Student: The target is the FR47-like protein from Pseudosporangium ferrugineum: MPSPSPRRAAVTSFPGYVAVAADVDRGWLDSWTGDGGLGAPLSPSFLCALEEILRLEAGSIDAVVLAPPLDGDPPMELTPLDAGTHPRLVRARRYRTGVRAWSCGPAILVIGRGLAGRWEVAVEVDEPARNRGLGRSLARAARHLVPDGRPLWAQVAPGNAASLRAFLAAGYTPVGAEVLLLPREFPGAVAAVP

The starting nanobody, numbered sequentially along its chain, is: QVQLVESGGGLAKPGGSLRLSCVATGTNFRILDAGWYRQAPGKDRELVAEITSSGDTIYADSVKGRFTISRDDAKNAVYLQMSDLKSEDTAVYYCNILVEKYSRRRTRPSEYWGQGTRVTVSS

Co-folded model of the target and the binder:
């Protein structure tokens, strides 16, 4: 039996606007609004209903930040990661296309095309090197590297105040919150070993 | 300036094969990542296959084992070999490439899309 085709969905809440990127019947979605608007798009009850109808699993509800591009070369040295075996590259390529990555000492910068064609950035700094401004510097450098000088998006996990501060300091602006819904793992499968 | 030429589409019967080609022309560039996407009438454009600059490949589940993406960097070409075609494969297929253009200090890539080539699978 072939594996089911992977499907992805997202709910993004902006001030005054909600985007639902999901393969659902419009009538079903309207039944949740009652009067022409989805009032609580990231509510537990709505997200649970989406999980059931789509057979997907909701992840964390992340803060969404966005920055305009910067011209010129990045103001720091970045070493391209060409090998596809780095765990962050493998993870990024699972759900993104056009993925490029760089290292800078103990830190990794990843840019990829996500759902709805947005260019997205992720920055990871190894624990011993955190709090040296490297995350901020990488988040700013990424603004020089986005294809065709387009806006650059990032999602920040709830409770990760350090990462959020780094993005804000790098010129990113909060624009909303978002949850991704992704395919569930097989029952009994070991997804990770600690 | 980079230009894409797509070819190899057309009509096929179920179980048949087609080979799509996408050739990039221009000067002072190299292809980073490349891929094939498809769009059936009334549906969203979806990924079919991607090949990275290092040669790693990624396939949509619906085409795994039937389609093969490849690249020839000497010719600046990207190919999609489609085998065991099904009626569900009927769509317009688009080549997508990210290119790195060599000019002065810029390292920001450019994204190019083909105009599309139709594939029809019918008995």
């Amino acid at each position: 039996m072939p594996s089911p085709s992977p499907r992805r969905a997202a709910v993004t809440s902006f001030p005054g606007y909600v985007a639902v990127a999901a393969d659902v019947d419009r009538g079903w979605l309207d039944s949740w609004t009652g009067d022409g608007g989805l009032g609580a798009p990231l509510s537990p009850s709505f997200l649970c209903a989406l999980e059931e109808i789509l057979r997907l699993e909701a992840g964390s509800i992340d803060a969404v930040v966005l920055a305009p591009p910067l011209d010129g070369d990045p103001p720091m040295e970045l070493t391209p990661l060409d090998a596809g075996t780095h765990p962050r590259l493998v993870r990024a390529r699972r759900y993104r296309t056009g993925v490029r990555a760089w290292s800078c000492g103990p830190a990794i910068l990843v840019i990829g095309r996500g759902l709805a064609g947005r260019w997205e950035v992720a920055v990871e700094v190894d624990e011993p090197a955190r709090n040296r401004g490297l995350g901020r510097s990488l988040a700013r450098a990424a603004r020089h590297l986005v294809p065709d000088g387009r806006p650059l998006w990032a999602q920040v996990a709830p409770g990760n105040a350090a990462s959020l501060r780094a993005f804000l300091a790098a010129g990113y602006t909060p624009v909303g919150a978002e949850v991704l819904l992704l395919p569930r793992e097989f029952p009994g499968a070991v997804a990770a070993v600690p | 300036q980079v230009q894409l030429v797509e070819s190899g589409g057309g009509l096929a019967k179920p179980g048949g094969s087609l080979r799509l080609s996408c050739v990039a022309t221009g000067t002072n560039f190299r292809i980073l990542d490349a891929g094939w996407y498809r769009q059936a009438p009334g549906k969203d454009r979806e990924l079919v296959a991607e090949i990275t600059s290092s040669g790693d490949t990624i396939y949509a589940d619906s085409v795994k084992g039937r389609f093969t993406i490849s690249r020839d960097d000497a010719k600046n070409a990207v190919y999609l070999q489609m085998s065991d075609l099904k009626s569900e494969d009927t769509a317009v297929y688009y080549c997508n490439i990210l290119v790195e253009k060599y000019s002065r200090r810029r390292t920001r890539p450019s994204e190019y899309w083909g105009q599309g080539t139709r594939v029809t699978v019918s008995s």

Tutor: All the structures and binding outcomes we discuss are computed, not measured.

Student: What happens on changing binder aspartate 33 to phenylalanine and leucine 98 to threonine?

Tutor: Asp33 touches target Gly98 and hydrogen-bonds to the Val99 backbone, while Leu98 rests against target Gly98, Trp119 and Pro147. The pair is predicted to impair binding. No reliable pose emerges, and the two effects cannot be separated.

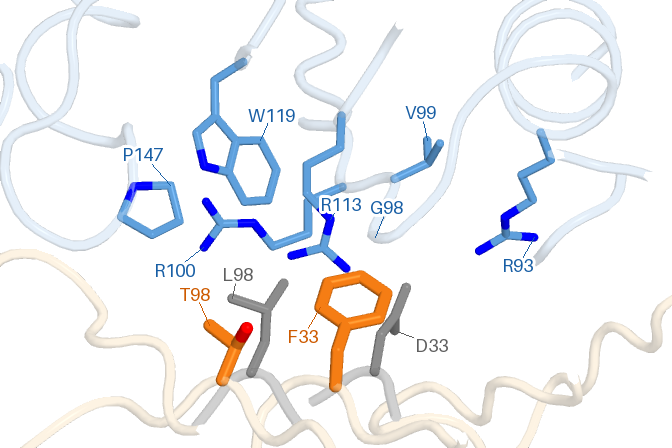
Aspartate 33 to phenylalanine and leucine 98 to threonine near target Gly98, Val99 and Trp119, with old side chains gray, new ones orange and target residues blue. Here and below, any dashes link polar atoms that lie close in one sampled model; the discussion ignores those that don't recur across predictions.

Student: What about glutamate 50 to glutamine in CDR2?

Tutor: Glu50 lies against target Thr97 and hydrogen-bonds to the Gly98 backbone. This mutant is a poorer predicted binder. Its placement is uncertain, but a neutral amide may accept that hydrogen bond less well than a carboxylate.

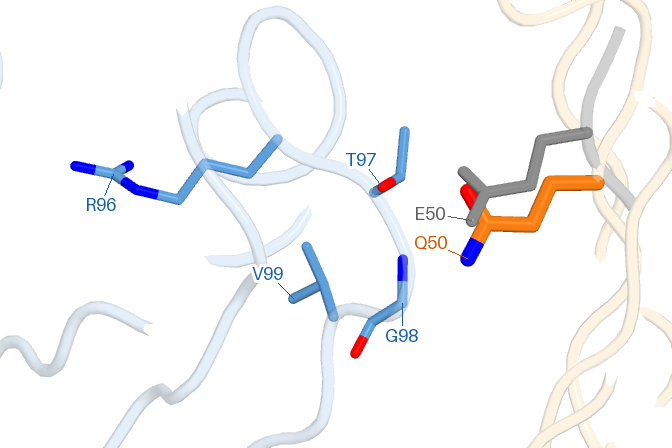
Glutamate 50 to glutamine, beside target Thr97 and Gly98.

Student: And glutamate 111 to tyrosine in CDR3?

Tutor: Glu111 forms salt bridges with target Arg113 and Arg150, and its backbone bonds to target Asp148 despite their like charges. The substitution is predicted to diminish binding greatly. There is no dependable pose, though losing the charge that pairs with both arginines is a likely cause.

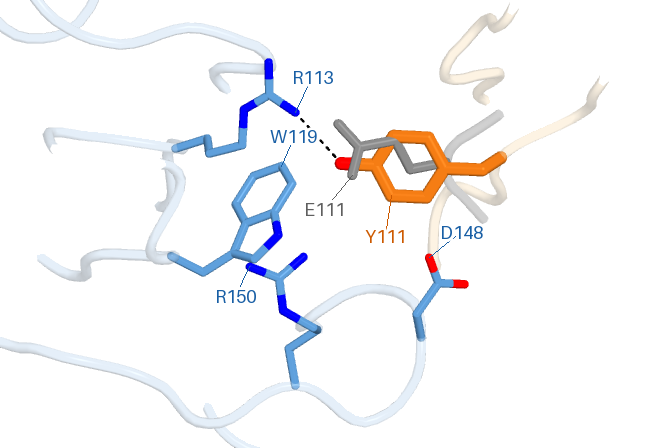
Glutamate 111 to tyrosine, with target Arg113, Asp148 and Arg150.

Student: How does leucine 98 to isoleucine fare?

Tutor: This CDR3 leucine contacts target Gly98, Trp119 and Pro147. Isoleucine is predicted to improve binding, so this mutant becomes the parent for what follows. Ile98 keeps only the Trp119 contact, while binder Arg108 trades target Pro147 for His144, and binder Pro109 trades target Arg100 for Leu145. A differently shaped hydrophobic side chain may seat the loop better.

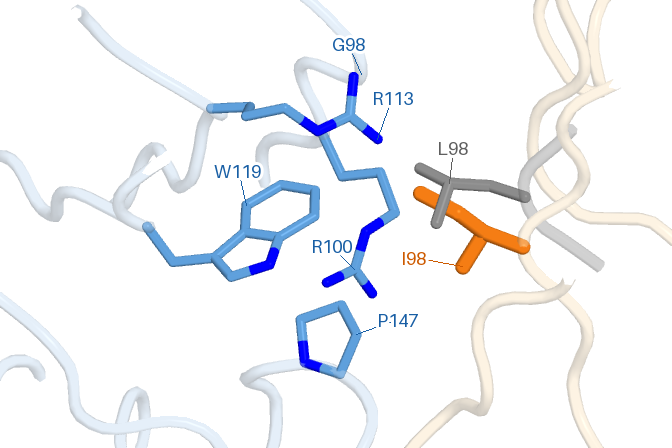
Leucine 98 to isoleucine, near target Gly98, Trp119 and Pro147.

Student: What of threonine 107 to isoleucine, also in CDR3?

Tutor: Thr107 only grazes target Asp73. Predicted binding is essentially unchanged, and the parent stays. Ile107 reaches target Pro74 and Leu145, but binder Arg108 loses target His144, so the changes may cancel.

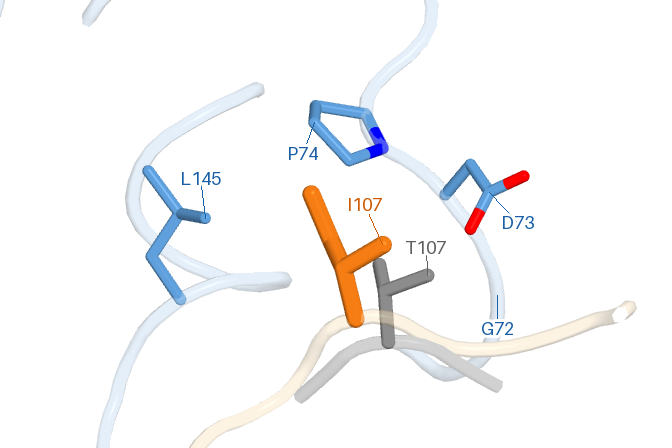
Threonine 107 to isoleucine, near target Asp73, Pro74 and Leu145.

Student: Suppose we change proline 109 to phenylalanine and glutamate 111 to tryptophan?

Tutor: In CDR3, Pro109 sits against target Leu145 and Pro147, Glu111 pairs with target Arg113, and both backbones bond to target Asp148. The mutant is a far poorer predicted binder, with no trustworthy pose. Given the earlier tyrosine at 111, losing the acid could suffice, but neither substitution is isolated.

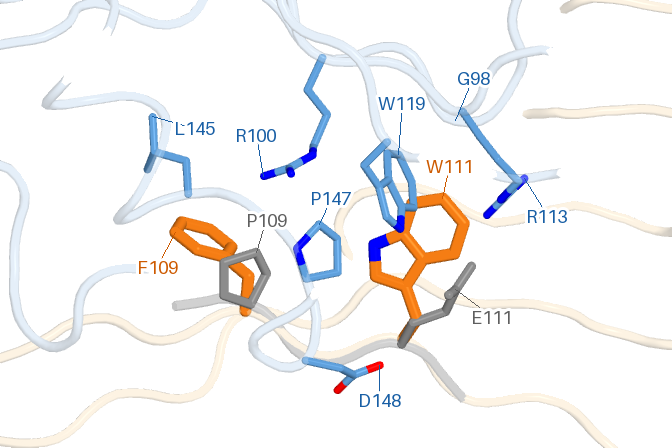
Proline 109 to phenylalanine and glutamate 111 to tryptophan, overlaid on the parent's pose near target Arg113, Leu145 and Asp148.

Student: What about aspartate 56 to leucine with threonine 107 to histidine?

Tutor: Asp56, in CDR2, hydrogen-bonds to the backbone of target Gly84, and Thr107 brushes target Asp73. Together the substitutions are predicted to boost binding, and both enter the parent. Leu56 lightly touches target Asp82 and Arg93, His107 still only brushes Asp73, and binder Thr52 gains a hydrogen bond to Asp82. Removing a negative charge may let CDR2 approach that aspartate, although neither substitution can take the credit alone.

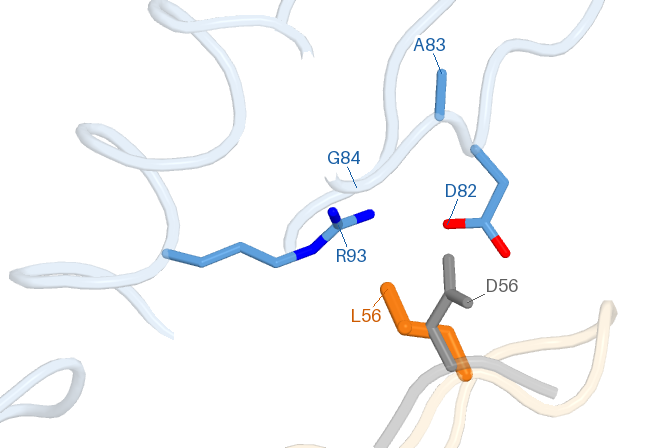
Aspartate 56 to leucine, near target Asp82, Gly84 and Arg93.

Student: And leucine 56 to glutamate with glutamate 111 to methionine?

Tutor: Leu56 skims target Asp82 and Arg93, while Glu111 bridges target Arg113 and Arg150. This combination is predicted to impair binding severely. The pose is unresolved, but lost salt bridges and a renewed charge near Asp82 could both contribute.

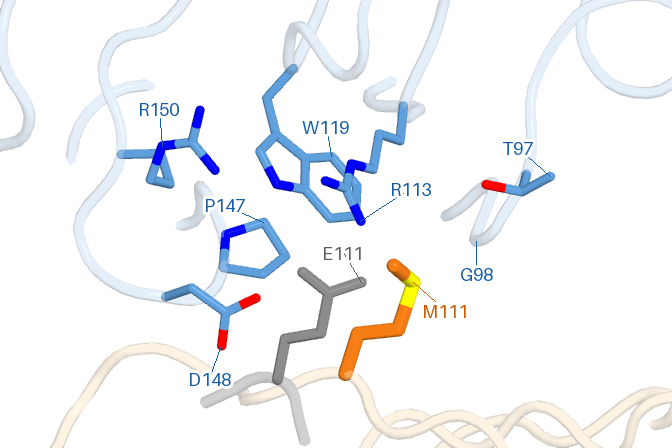
Glutamate 111 to methionine, with target Arg113, Asp148 and Arg150.

Student: What does proline 109 to arginine do?

Tutor: Pro109 contacts target Leu145 and Pro147 and shares a backbone hydrogen bond with Asp148. Arginine makes a much poorer predicted binder. It keeps Leu145 and the backbone bond but loses Pro147. Binder Tyr37, Arg108 and Glu111 also lose bonds to target Thr97, Leu70 and Arg150, respectively, although binder Asp33 gains a salt bridge to target Arg100. A positive charge near Arg100 may unsettle the loop.

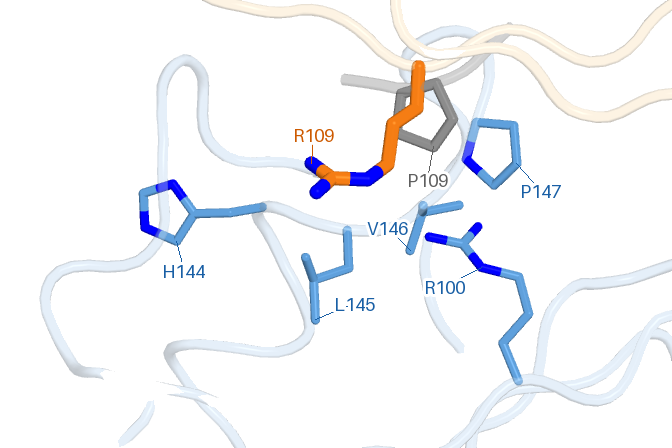
Proline 109 to arginine, near target Arg100, Leu145 and Pro147.

Student: How about asparagine 96 to leucine?

Tutor: Asn96, at the start of CDR3, hydrogen-bonds to target Arg113. Leucine is predicted to diminish binding sharply. No clear pose results; presumably a hydrocarbon side chain deprives that arginine of a polar partner.

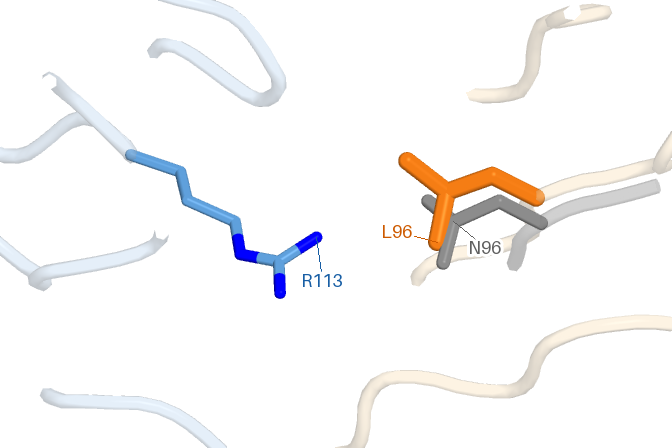
Asparagine 96 to leucine, beside target Arg113.

Student: And binder isoleucine 98 to threonine?

Tutor: Ile98 leans on target Trp119. The mutant is a far poorer predicted binder. Thr98 makes no consistent target contact, binder Thr52 loses target Asp82, and binder Pro109 loses target Leu145. Threonine branches like isoleucine but is smaller and polar, suggesting that hydrophobic bulk matters here.

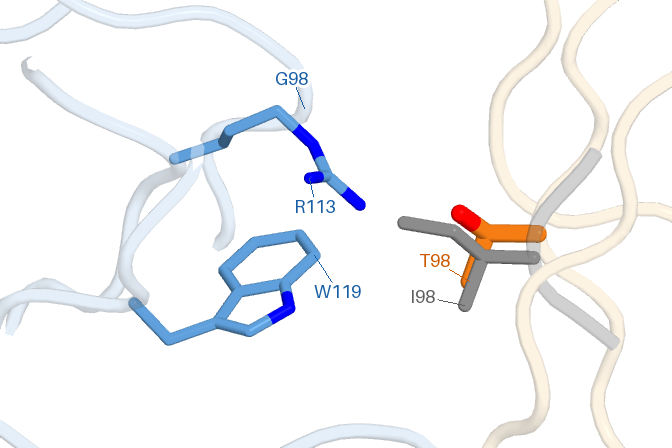
Isoleucine 98 to threonine, near target Gly98, Arg113 and Trp119.

Student: What happens with threonine 52 to arginine in CDR2?

Tutor: Thr52 hydrogen-bonds to target Asp82. The substitution is predicted to impair binding greatly. Arg52 bonds to the backbone of target Val99 instead, but lies close to target Arg93. Charge repulsion and the lost Asp82 bond probably outweigh the new contact.

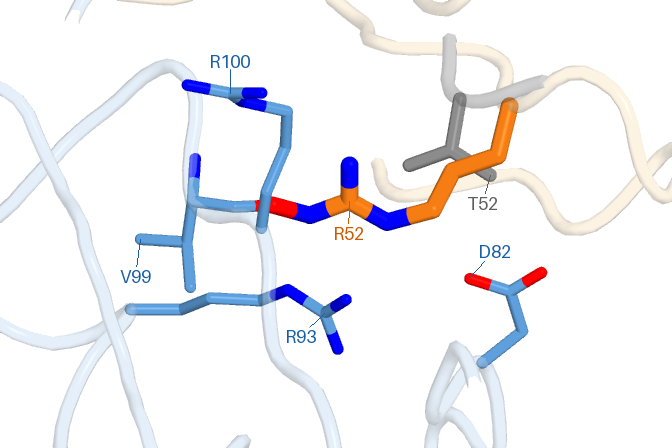
Threonine 52 to arginine, with target Asp82, Arg93 and Val99.

Student: What about threonine 52 to aspartate, together with aspartate 33 to serine?

Tutor: Thr52 bonds to target Asp82, while Asp33 in CDR1 now only grazes target Gly98 and Val99. This is a poorer predicted binder. Ser33 brushes Gly98, Asp52 forms a salt bridge with target Arg93, and binder Glu50 gains contact with target Thr97. However, binder positions 52 and 54 both lose hydrogen bonds to Asp82, which may cost more than the bridge provides. The serine's share is unknown.

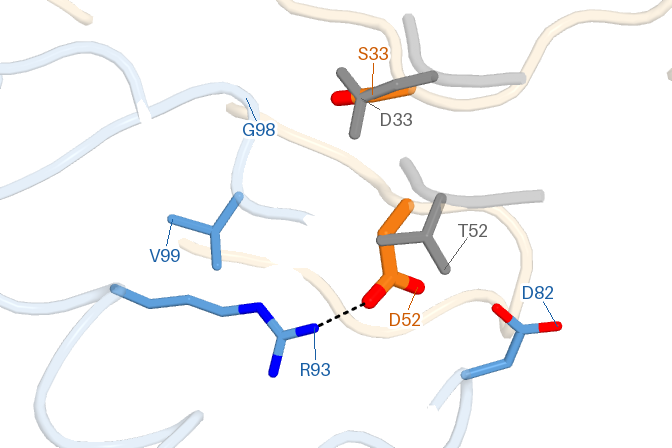
Threonine 52 to aspartate and aspartate 33 to serine, near target Asp82, Arg93 and Gly98.

Student: And arginine 106 to lysine with glutamate 111 to tyrosine?

Tutor: Arg106 in CDR3 has slight contact with target Gly72 and Asp73, and Glu111 pairs with target Arg113 and Arg150. The changes are predicted to diminish binding steeply, leaving no credible pose. Tyrosine 111 alone has a similar effect in the starting design, so this says little about the lysine.

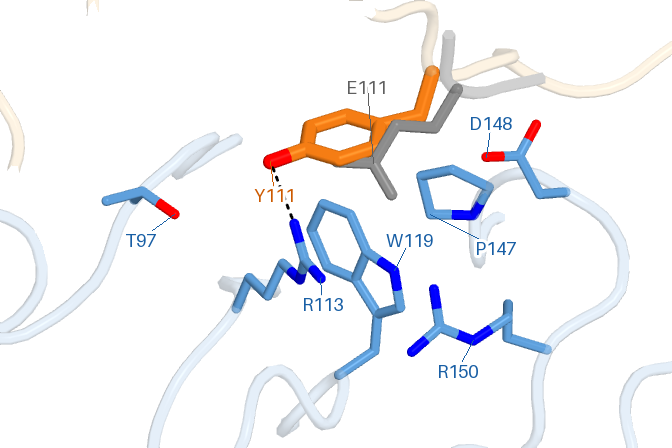
Glutamate 111 to tyrosine, near target Arg113, Trp119 and Arg150.

Student: How does threonine 52 to isoleucine compare?

Tutor: Thr52 offers its hydroxyl to target Asp82. Isoleucine is predicted to impair binding. It scarcely reaches target Arg93, while binder Pro109 gains contact with target Arg100. All three replacements at 52 lose the Asp82 bond, which suggests that the small hydroxyl side chain is valuable.

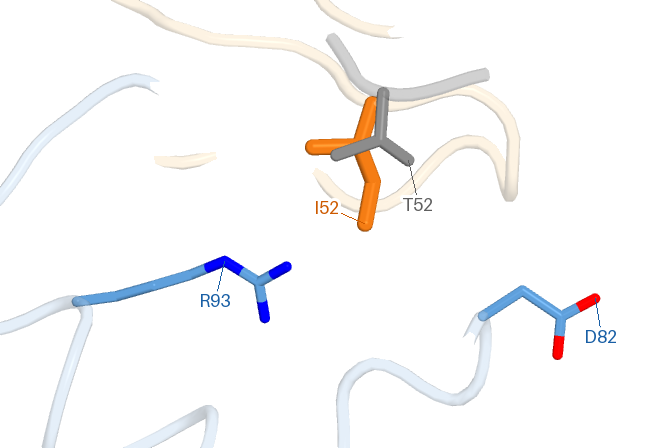
Threonine 52 to isoleucine, with target Asp82 and Arg93.

Student: What about arginine 108 to lysine plus proline 109 to arginine?

Tutor: Arg108 touches target Pro69, Val146 and Gly149, bonds to the Leu70 backbone and forms a salt bridge with Asp71. Pro109 meets target Leu145, Pro147 and Asp148. The mutant is a much poorer predicted binder and cannot be placed reliably. Arginine 109 alone does comparable harm, so the lysine's effect is unclear.

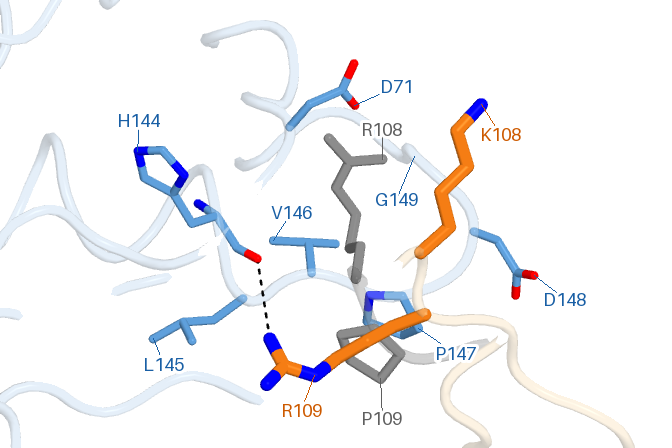
Arginine 108 to lysine and proline 109 to arginine, near target Asp71, Leu145 and Asp148.

Student: And proline 109 to tyrosine?

Tutor: Pro109 rests on target Leu145 and Pro147, with its backbone bonded to Asp148. Tyrosine is predicted to boost binding and joins the parent. It keeps Leu145 and the backbone bond, but not Pro147, and the pose shifts. Binder Ile98 gains target Arg100, and binder His107 gains target Asp148 and Gly149, while binder Arg108 releases target Leu70 and Asp71. An uncharged ring may suit this spot better than arginine does, though the rearrangement obscures the cause.

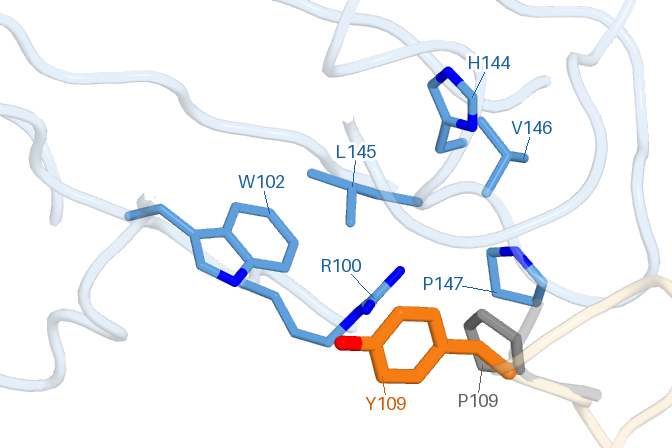
Proline 109 to tyrosine, near target Arg100, Trp102, Leu145 and Pro147.

Student: Which design is best overall?

Tutor: That mutant, a far better predicted binder than the starting design, with a confidently modelled interface. It carries aspartate 56 to leucine, leucine 98 to isoleucine, threonine 107 to histidine and proline 109 to tyrosine.

Its sequence is: QVQLVESGGGLAKPGGSLRLSCVATGTNFRILDAGWYRQAPGKDRELVAEITSSGLTIYADSVKGRFTISRDDAKNAVYLQMSDLKSEDTAVYYCNIIVEKYSRRRHRYSEYWGQGTRVTVSS

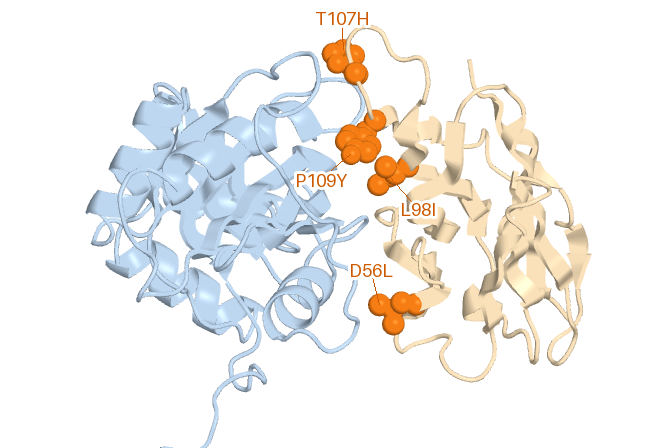
The whole final complex, with the target pale blue, the binder pale orange and side chains that differ from the start as orange spheres.

Student: So what does this target want from a binder?

Tutor: The predictions favor polar partners around target Arg113: hydrogen bonds from binder Tyr37 and Asn96, and a salt bridge from Glu111, which also pairs with target Arg150. In CDR2, they favor Glu50 against the backbone of target Gly98, and small hydroxyl side chains at 52 and 54 for target Asp82. Binder Leu56 and His107 are supported only as a pair.

For packing, they favor binder Ile98 on target Trp119 and binder Tyr109 on target Leu145, with the CDR3 backbone bonded to target Asp148. Binder Leu47 and Ile58 cover target Thr97 and Arg93, and binder Arg106 and Arg108 end up paired with target Asp71 and Asp73, although none of these four is varied alone.

The predictions disfavor removing the acid at binder position 50 or 111, leucine at 96, threonine at 98, and arginine at 52 or 109, where target arginines lie nearby. Even a new salt bridge may not repay the loss of existing hydrogen bonds.